# A nanobody against an Exophiala ABM domain protein

## The starting design

The starting design is a 118-residue nanobody that sits against an ABM domain-containing protein from Exophiala, gripping it with CDR loops and framework residues. All structures and outcomes here come from computation, not experiment.

Target sequence: MPIPVLVTVYPESDKVSRVEELVKWVTEEVRKNEPAVSDYRSYEGRGDEPEHTVFMIFFHIENEEELHKRKSLPHHQHIAKVTDEEQLMRRPLKYVVLNGLTQWSR

Starting nanobody: QVQLQESGGGLVQAGGSLRLSCAASGSDISGDILGWYRQAPGKEREFVAAIEGNGRTFYADSVKGRFTISRDNAKNTVYLQMNSLKPEDTAVYYCAVRPNSNPYRIYWGQGTQVTVSS

Here is the predicted structure of the unmutated complex.
């Protein structure tokens, strides 16, 4: 069974636009280079304050082995390097493995 | 599998300092993302500080310049040095570990009370 995963990205309040660019860039890299990933979507979440802005990335991945391999891939290493060098994040990424509960669509 | 025990909390006057420790057992935390969070009565738990396996640190704006997170991998321990304490820092402080081998899990300690009197 594919594993649903949610990743939350926490940009510094003055770096939101830059992090958005990187989220868009990595979305395309995942599409091209990670065939184990499916149903990939990303969202910008806004709170009451600018410092509460987050990006949320939802996807399925084939299994845990594929999930653990991702951090060694060039595009993930590039993102890690850029986010560190440019001081883009106010805290580390948060990962949650999900369990399906309900779904429907119109 | 990892078990976390915080220590070093207590009562301190404003302007004072405390050093919190969090000892881990049951698993080696070298390379893991280590963090401190806090929760004041009637408030949600909030992020305070984190340190990655490569030594990179992160701080909430409210504590920048006053608090320092560090790790001692040989002792399997993470620390929070808290200087220039304010009454607003009063909270239960929790350590957290996100394992490098399974970054989708977060393990929490039991918490230690920090009370800053004016």
């Amino acid at each position: 069974m594919p594993i649903p995963v949610l990743v939350t990205v926490y940009p510094e309040s003055d770096k939101v636009s830059r992090v958005e660019e990187l989220v868009k860039w990595v979305t395309e890299e995942v599409r091209k280079n990670e065939p184990a990933v499916s149903d990939y979507r990303s969202y910008e979440g806004r709170g009451d304050e600018p410092e509460h802005t987050v990006f949320m990335i939802f996807f399925h991945i084939e299994n845990e082995e594929e999930l653990h391999k991702r951090k060694s891939l060039p595009h993930h290493q590039h993102i890690a390097k850029v986010t560190d060098e440019e001081q883009l994040m106010r805290r580390p990424l948060k990962y949650v493995v999900l369990n399906g509960l309900t779904q429907w669509s119109r | 599998q990892v078990q976390l025990q915080e220590s070093g909390g207590g009562l301190v006057q404003a302007g004072g300092s405390l050093r919190l420790s969090c000892a881990a057992s049951g698993s080696d935390i070298s390379g893991d993302i280590l963090g401190w969070y806090r929760q004041a009565p009637g408030k949600e738990r909030e992020f305070v500080a984190a340190i990655e396996g490569n030594g990179r640190t992160f701080y909430a704006d409210s504590v920048k310049g006053r608090f320092t997170i560090s790790r001692d991998n040989a002792k399997n321990t993470v620390y929070l040095q808290m200087n220039s304490l304010k009454p607003e820092d009063t909270a239960v402080y929790y350590c957290a570990v996100r394992p490098n081998s399974n970054p989708y899990r977060i393990y929490w300690g039991q918490g230690t009370q920090v009370t800053v009197s004016s």

Numbering runs sequentially along each chain and follows no antibody scheme. The binder's Ile33, Phe47, Ala50 and Phe58 surround a target loop running from Met89 to Pro92, where framework Tyr37 hydrogen-bonds to Arg91. Nearby, binder Arg56 forms a salt bridge with target Asp84.

In CDR3, Asn100 and Ser101 hydrogen-bond to the target's helical Lys71 and His68, and Pro103 rests on target Tyr95. Binder Tyr104 covers a hydrophobic patch formed by the target's Val5, Leu67, Tyr95 and Val97.

Each variant is made from, and compared with, the working design, meaning the best one so far.

## The Pro92 loop and the His68 helix

Q: If the binder carried I33D+F58I+R98I+N102G, would its predicted binding get stronger?

A: No, it is predicted to weaken. The variant has no reliable pose, so its contacts are unknown. Ile33 in CDR1 and Phe58 in CDR2 both lay against target Pro92, while Arg98 and Asn102 in CDR3 only grazed the target. Adding a charge and removing a ring beside that proline could be costly, but no single mutation can be blamed.

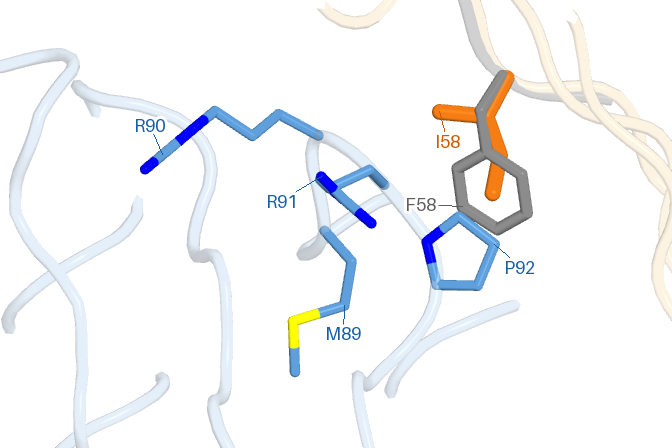
F58I, with the variant laid onto the earlier pose, shows the old side chain in gray, the new one in orange and target Met89 to Pro92 in blue. Throughout, dashed lines are the polar contacts of just the one model drawn; the text goes by what most predictions agree on, which may be fewer bonds.

Q: Where does the F58W variant land relative to the working design?

A: Below it in predicted binding. Phe58 lay along the target's Met89, Arg90, Arg91 and Pro92, and with tryptophan the complex cannot be placed with confidence. The larger double ring may not fit against this loop.

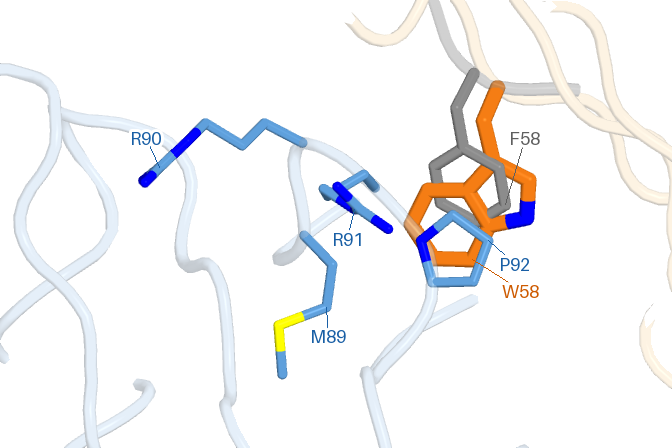
F58W is shown with target Met89, Arg90, Arg91 and Pro92.

Q: I'm worried S101N might wreck binding. Should I be?

A: No, it is predicted to leave binding about the same. This CDR3 residue hydrogen-bonds to target His68 through its backbone both before and after, which probably makes the side chain less important.

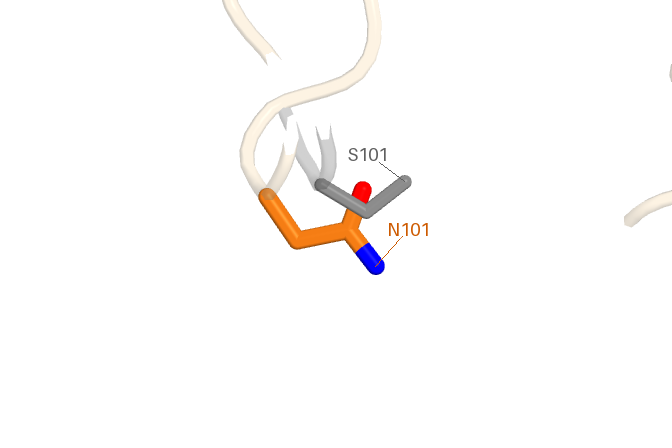
S101N is shown with no target residue near enough to draw.

Q: Does A50S improve, impair or maintain predicted binding?

A: It likely impairs it, by a large margin. The methyl group of Ala50 in CDR2 sat against target Pro92, and the serine variant gives no trustworthy pose. A hydroxyl is probably costly to bury against a proline ring, which offers it no hydrogen-bond partner.

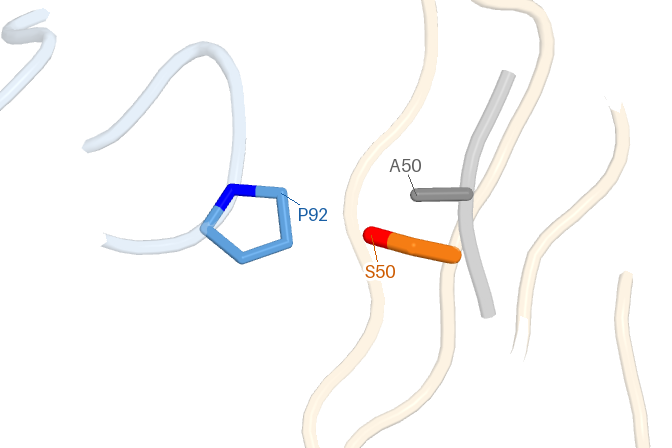
A50S is shown beside target Pro92.

## CDR3 and the patch around Tyr95

Q: If the binder carried Y104L, would it be expected to bind more strongly?

A: Yes, predicted binding gets stronger, and this becomes the working design. Leucine touches the same target residues as tyrosine did: Val5, Leu67, Tyr95 and Val97. Binder Asn102 gains a hydrogen bond to target Glu64 and Pro103 reaches Leu67, while Ser101 loses its bond to His68. The patch seems to accept a hydrophobic side chain without a ring, and the gain may come from how CDR3 settles around it.

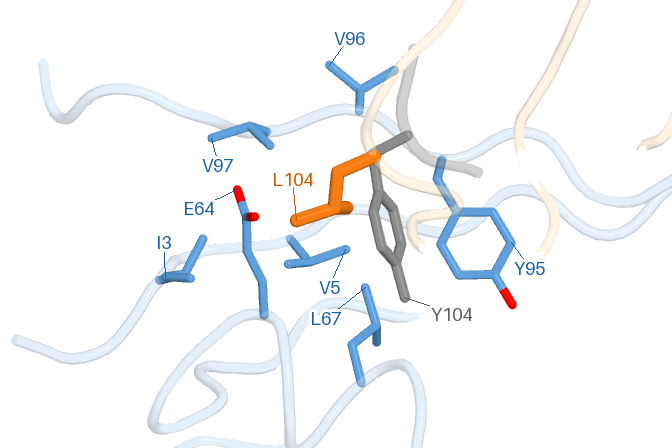
Y104L is shown with target residues including Val5, Leu67, Tyr95 and Val97.

Q: Where does R98Q+L104Y+R105Y+I106E land relative to the working design?

A: Above it in predicted binding, so all of these CDR3 mutations are carried forward, including the return to tyrosine. Tyr104 covers the same patch as leucine. Tyr105 hydrogen-bonds to target Glu64, which arginine only brushed. Gln98 stays at the fringe of target Leu93 and Tyr95, and Glu106 comes just within reach of Lys94.

Binder Ile33 now rests on Pro92, and Asn102 switches its hydrogen bond from Glu64 to His68. Pro103 leaves Leu67, and Arg56 loses a bond to the target's Thr83 backbone. Shedding positive charge near a lysine- and arginine-rich surface may help, but the credit cannot be divided.

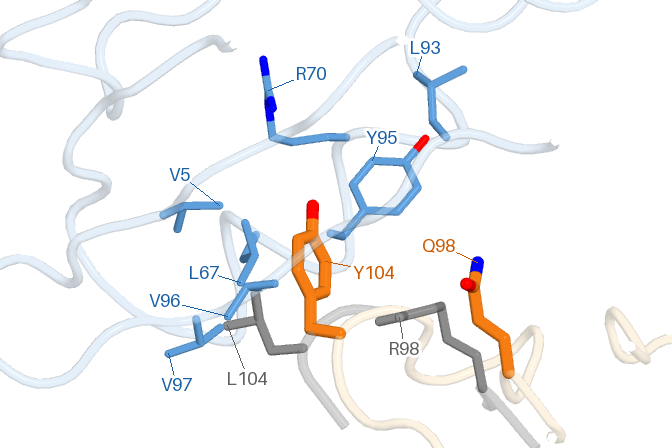
L104Y and R98Q are shown with target residues including Val5, Leu67, Leu93, Tyr95 and Val97.

Q: Should I worry that R56T+Y104T might wreck binding?

A: Yes, binding is predicted to worsen greatly. In CDR2, Thr56 replaces the salt bridge to target Asp84 with a hydrogen bond. Thr104 still touches target Tyr95 and Val97 but no longer reaches Val5 or Leu67. Threonine looks too short to fill the patch, though either mutation could contribute.

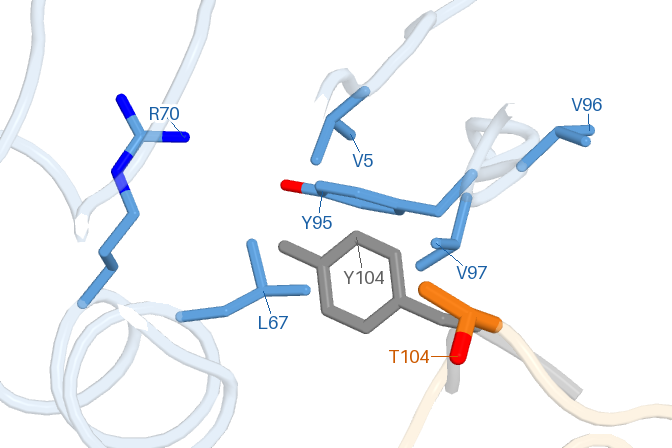
Y104T is shown with target residues including Val5, Leu67, Tyr95 and Val97.

## Beside His68

Q: Is N102S expected to improve, impair or maintain binding?

A: It likely impairs it. Asn102 lay against target His68 and hydrogen-bonded to it, whereas the shorter serine hardly reaches it. Binder Tyr104 also leaves Val5 and touches Glu64. Hydrogen bonds return from Arg56 to Thr83 and from Ser101 to His68, but apparently do not compensate.

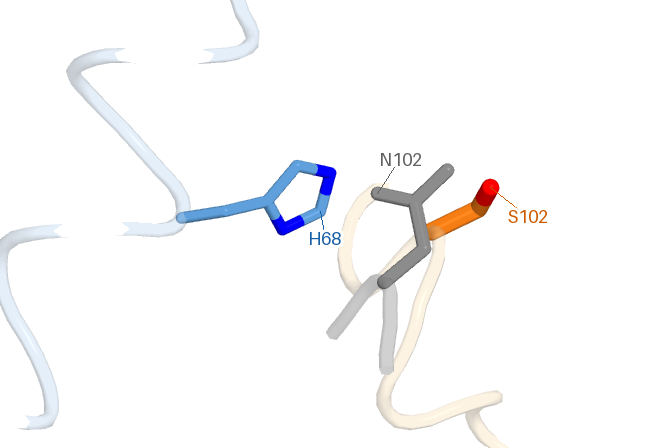
N102S is shown beside target His68.

Q: If the binder carried N102D, would its predicted binding get stronger?

A: No, it would stay about the same, and Asn102 remains. Aspartate loses the hydrogen bond to target His68 but still rests against it. Together with the serine result, this suggests that shape and reach matter more here than that bond.

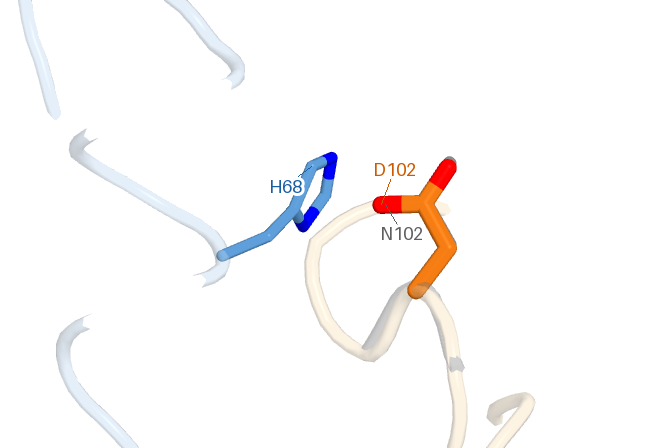
N102D is shown beside target His68.

## The hydrophobic patch and CDR2

Q: Where does R56V+Y104W land relative to the working design?

A: On par in predicted binding, so it is not kept. Val56 gives up the salt bridge and only skims target Asp84. Trp104 keeps target Leu67, Tyr95 and Val97, trading Val5 for His68. Either the salt bridge is dispensable or the larger ring offsets its loss.

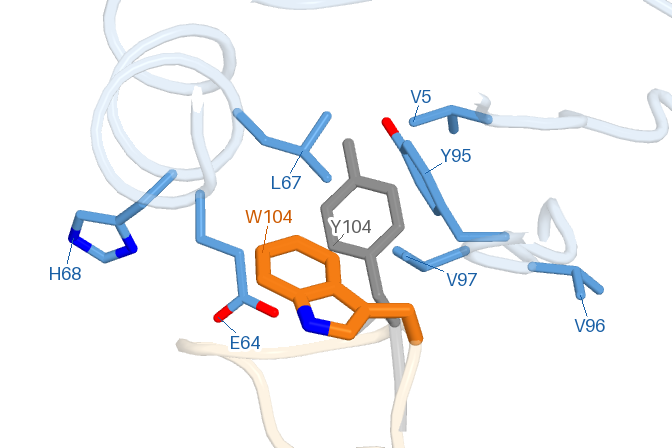
Y104W is shown with target residues including Leu67, His68, Tyr95 and Val97.

Q: Might Y59R+Y104K damage binding?

A: Yes, binding is predicted to worsen. Position 59 in CDR2 only grazes target Arg90 with either side chain. Lys104 forms a salt bridge with target Glu64 but retains only Val97 of the patch. Binder Asn102 loses its bond to His68, while Arg56 gains contact with Thr83. Uncovering the patch is the likelier cause, although the mutations are not separated.

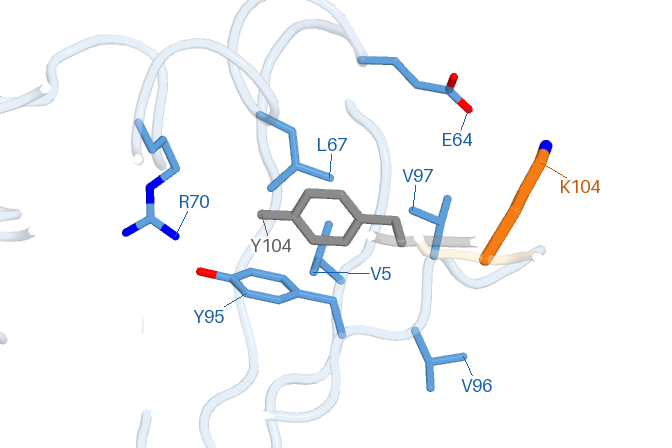
Y104K is shown with target residues including Val5, Glu64, Leu67, Tyr95 and Val97.

## The Pro92 loop and Asp84

Q: Does F58Y improve, impair or maintain predicted binding?

A: It likely improves it, and Tyr58 joins the working design. The ring lies against target Met89, Arg91 and Pro92, just as phenylalanine did. Elsewhere, binder Tyr105 settles onto Glu64 and Arg56 loses its packing against Asp84. Tyrosine keeps the single-ring shape that tryptophan lacks, but the contacts do not explain why the hydroxyl helps.

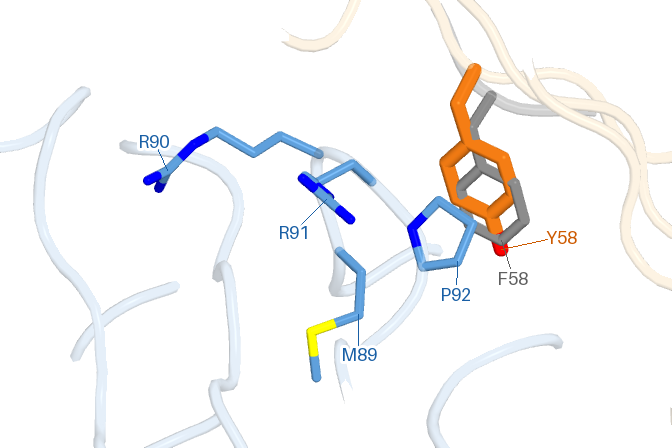
F58Y is shown with target Met89, Arg90, Arg91 and Pro92.

Q: If the binder carried A50S+R56K+Y59W+P103R, would it be expected to bind more strongly?

A: No, predicted binding weakens greatly. Ser50 still touches target Pro92, Arg103 still touches Tyr95, and Trp59 stays at the edge of Arg90. Lys56 forms a salt bridge with Asp84, where arginine had been resting on Gln87. Binder Phe47 loses Pro92, Gln98 loses Tyr95, and Glu52 no longer sits near Asp84. A50S is a natural suspect given its earlier result alone, but the others may contribute.

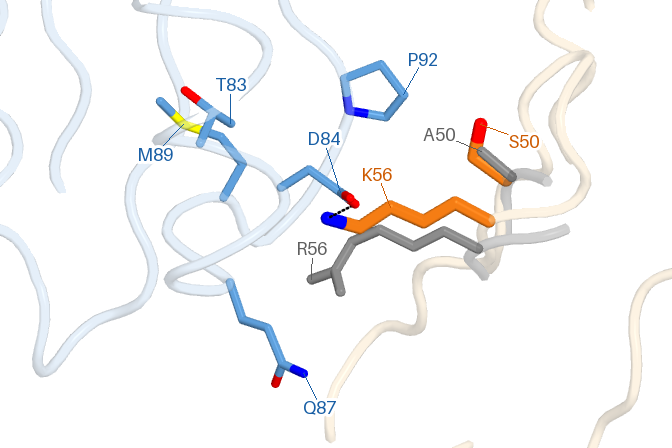
R56K and A50S are shown with target Thr83, Asp84, Gln87, Met89 and Pro92.

## Asp84, Lys71 and the CDR3 face

Q: Where does E52A+N100D land relative to the working design?

A: Above it in predicted binding, and both mutations are kept. Glu52 in CDR2 held a negative charge close to target Asp84, and alanine removes it without making a lasting contact of its own. Asp100 turns a hydrogen bond with target Lys71 into a salt bridge. Binder Asn54 now hydrogen-bonds to Asp84, and Tyr104 to Arg70. Both mutations plausibly improve the charge match, though neither is tested alone.

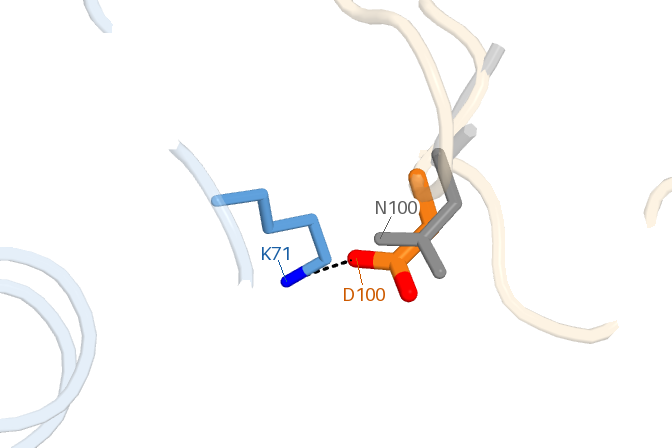
N100D is shown beside target Lys71.

Q: Should I be worried about R56Y+N102F+P103M+Y104R?

A: Yes, binding is predicted to worsen greatly. The pose shifts, and Tyr56 touches target Asp84 and Gln87 without arginine's salt bridge or backbone hydrogen bond. Phe102 moves onto target Tyr95, which Met103 only brushes. Arg104 pairs with Glu64 and touches Tyr95 and Val97, but loses Val5, Leu67 and the bond to Arg70.

Binder Gln98 also leaves Tyr95, and Tyr105 loses Val97 and its bond to Glu64. As with lysine, a charge at 104 accompanies poorer coverage of the patch, though the blame may be shared.

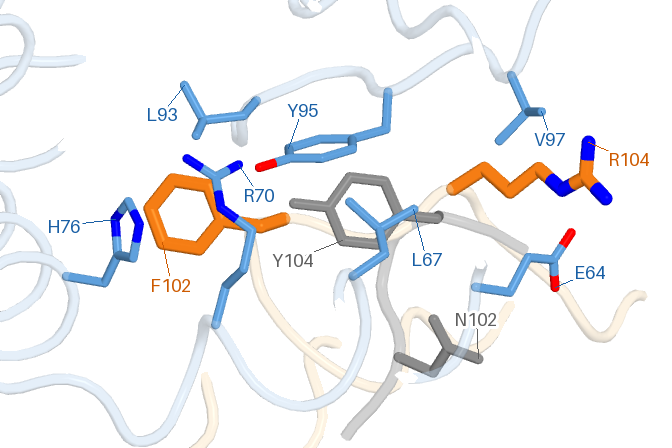
Y104R and N102F are shown with target residues including Glu64, Leu67, Arg70, Tyr95 and Val97.

Q: Is L34V+N102D expected to improve, impair or maintain binding?

A: It likely maintains it, and the working design stands. Position 34 in CDR1 has no lasting target contact either way. Asp102 rests on and hydrogen-bonds to target His68, which asparagine only grazes in this working design. Binder Asp100 adds a backbone bond to Lys71 and Tyr105 reaches His68, yet these extra contacts bring no clear predicted gain.

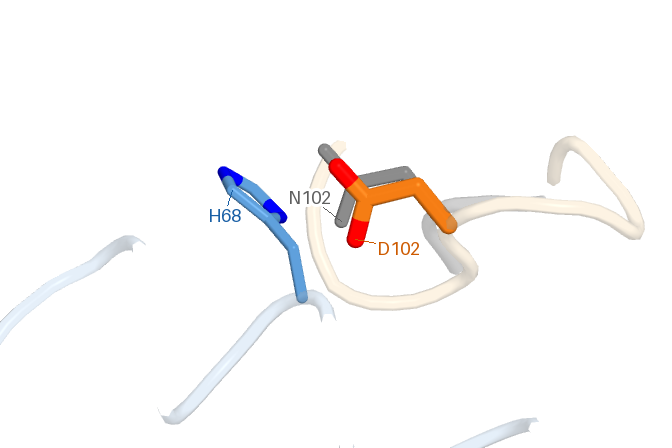
N102D is shown next to target His68.

## The complex as a whole

The best design carries E52A+F58Y+R98Q+N100D+R105Y+I106E. It is predicted to bind far better than the starting design, and its interface is modelled with confidence.

Final nanobody: QVQLQESGGGLVQAGGSLRLSCAASGSDISGDILGWYRQAPGKEREFVAAIAGNGRTYYADSVKGRFTISRDNAKNTVYLQMNSLKPEDTAVYYCAVQPDSNPYYEYWGQGTQVTVSS

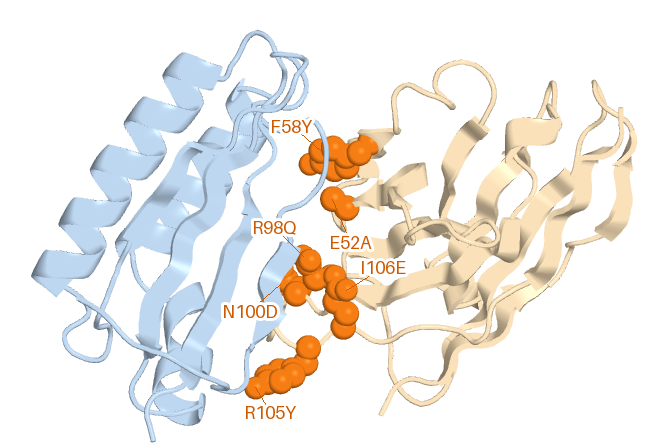
The final complex shows the target in pale blue, the binder in pale orange and the side chains that differ from the start as orange spheres.

## What this target wants

Around the target's Arg91 and Pro92, the predictions favor a close, largely nonpolar fit from binder Ile33, Phe47 and Ala50, with Tyr37 supplying a hydrogen bond. Position 58 does best with tyrosine. Avoid tryptophan there and serine at 50.

On the patch around target Val5, Leu67 and Tyr95, they favor a sizeable hydrophobic side chain at binder position 104. Leucine beats tyrosine in the only direct comparison, while the best design uses tyrosine, flanked by Pro103 and Gln98 on Tyr95 and by Tyr105 on Glu64 and Val97. Variants with threonine, lysine or arginine at 104 all fare worse, though each carries other mutations.

At the polar edges, they favor matched charges: binder Asp100 opposite Lys71, and Arg56 and Asn54 near Asp84, with no acid at 52. Beside target His68, position 102 suits asparagine or aspartate better than serine. A new salt bridge or hydrogen bond does not by itself promise better predicted binding, especially when hydrophobic coverage is lost.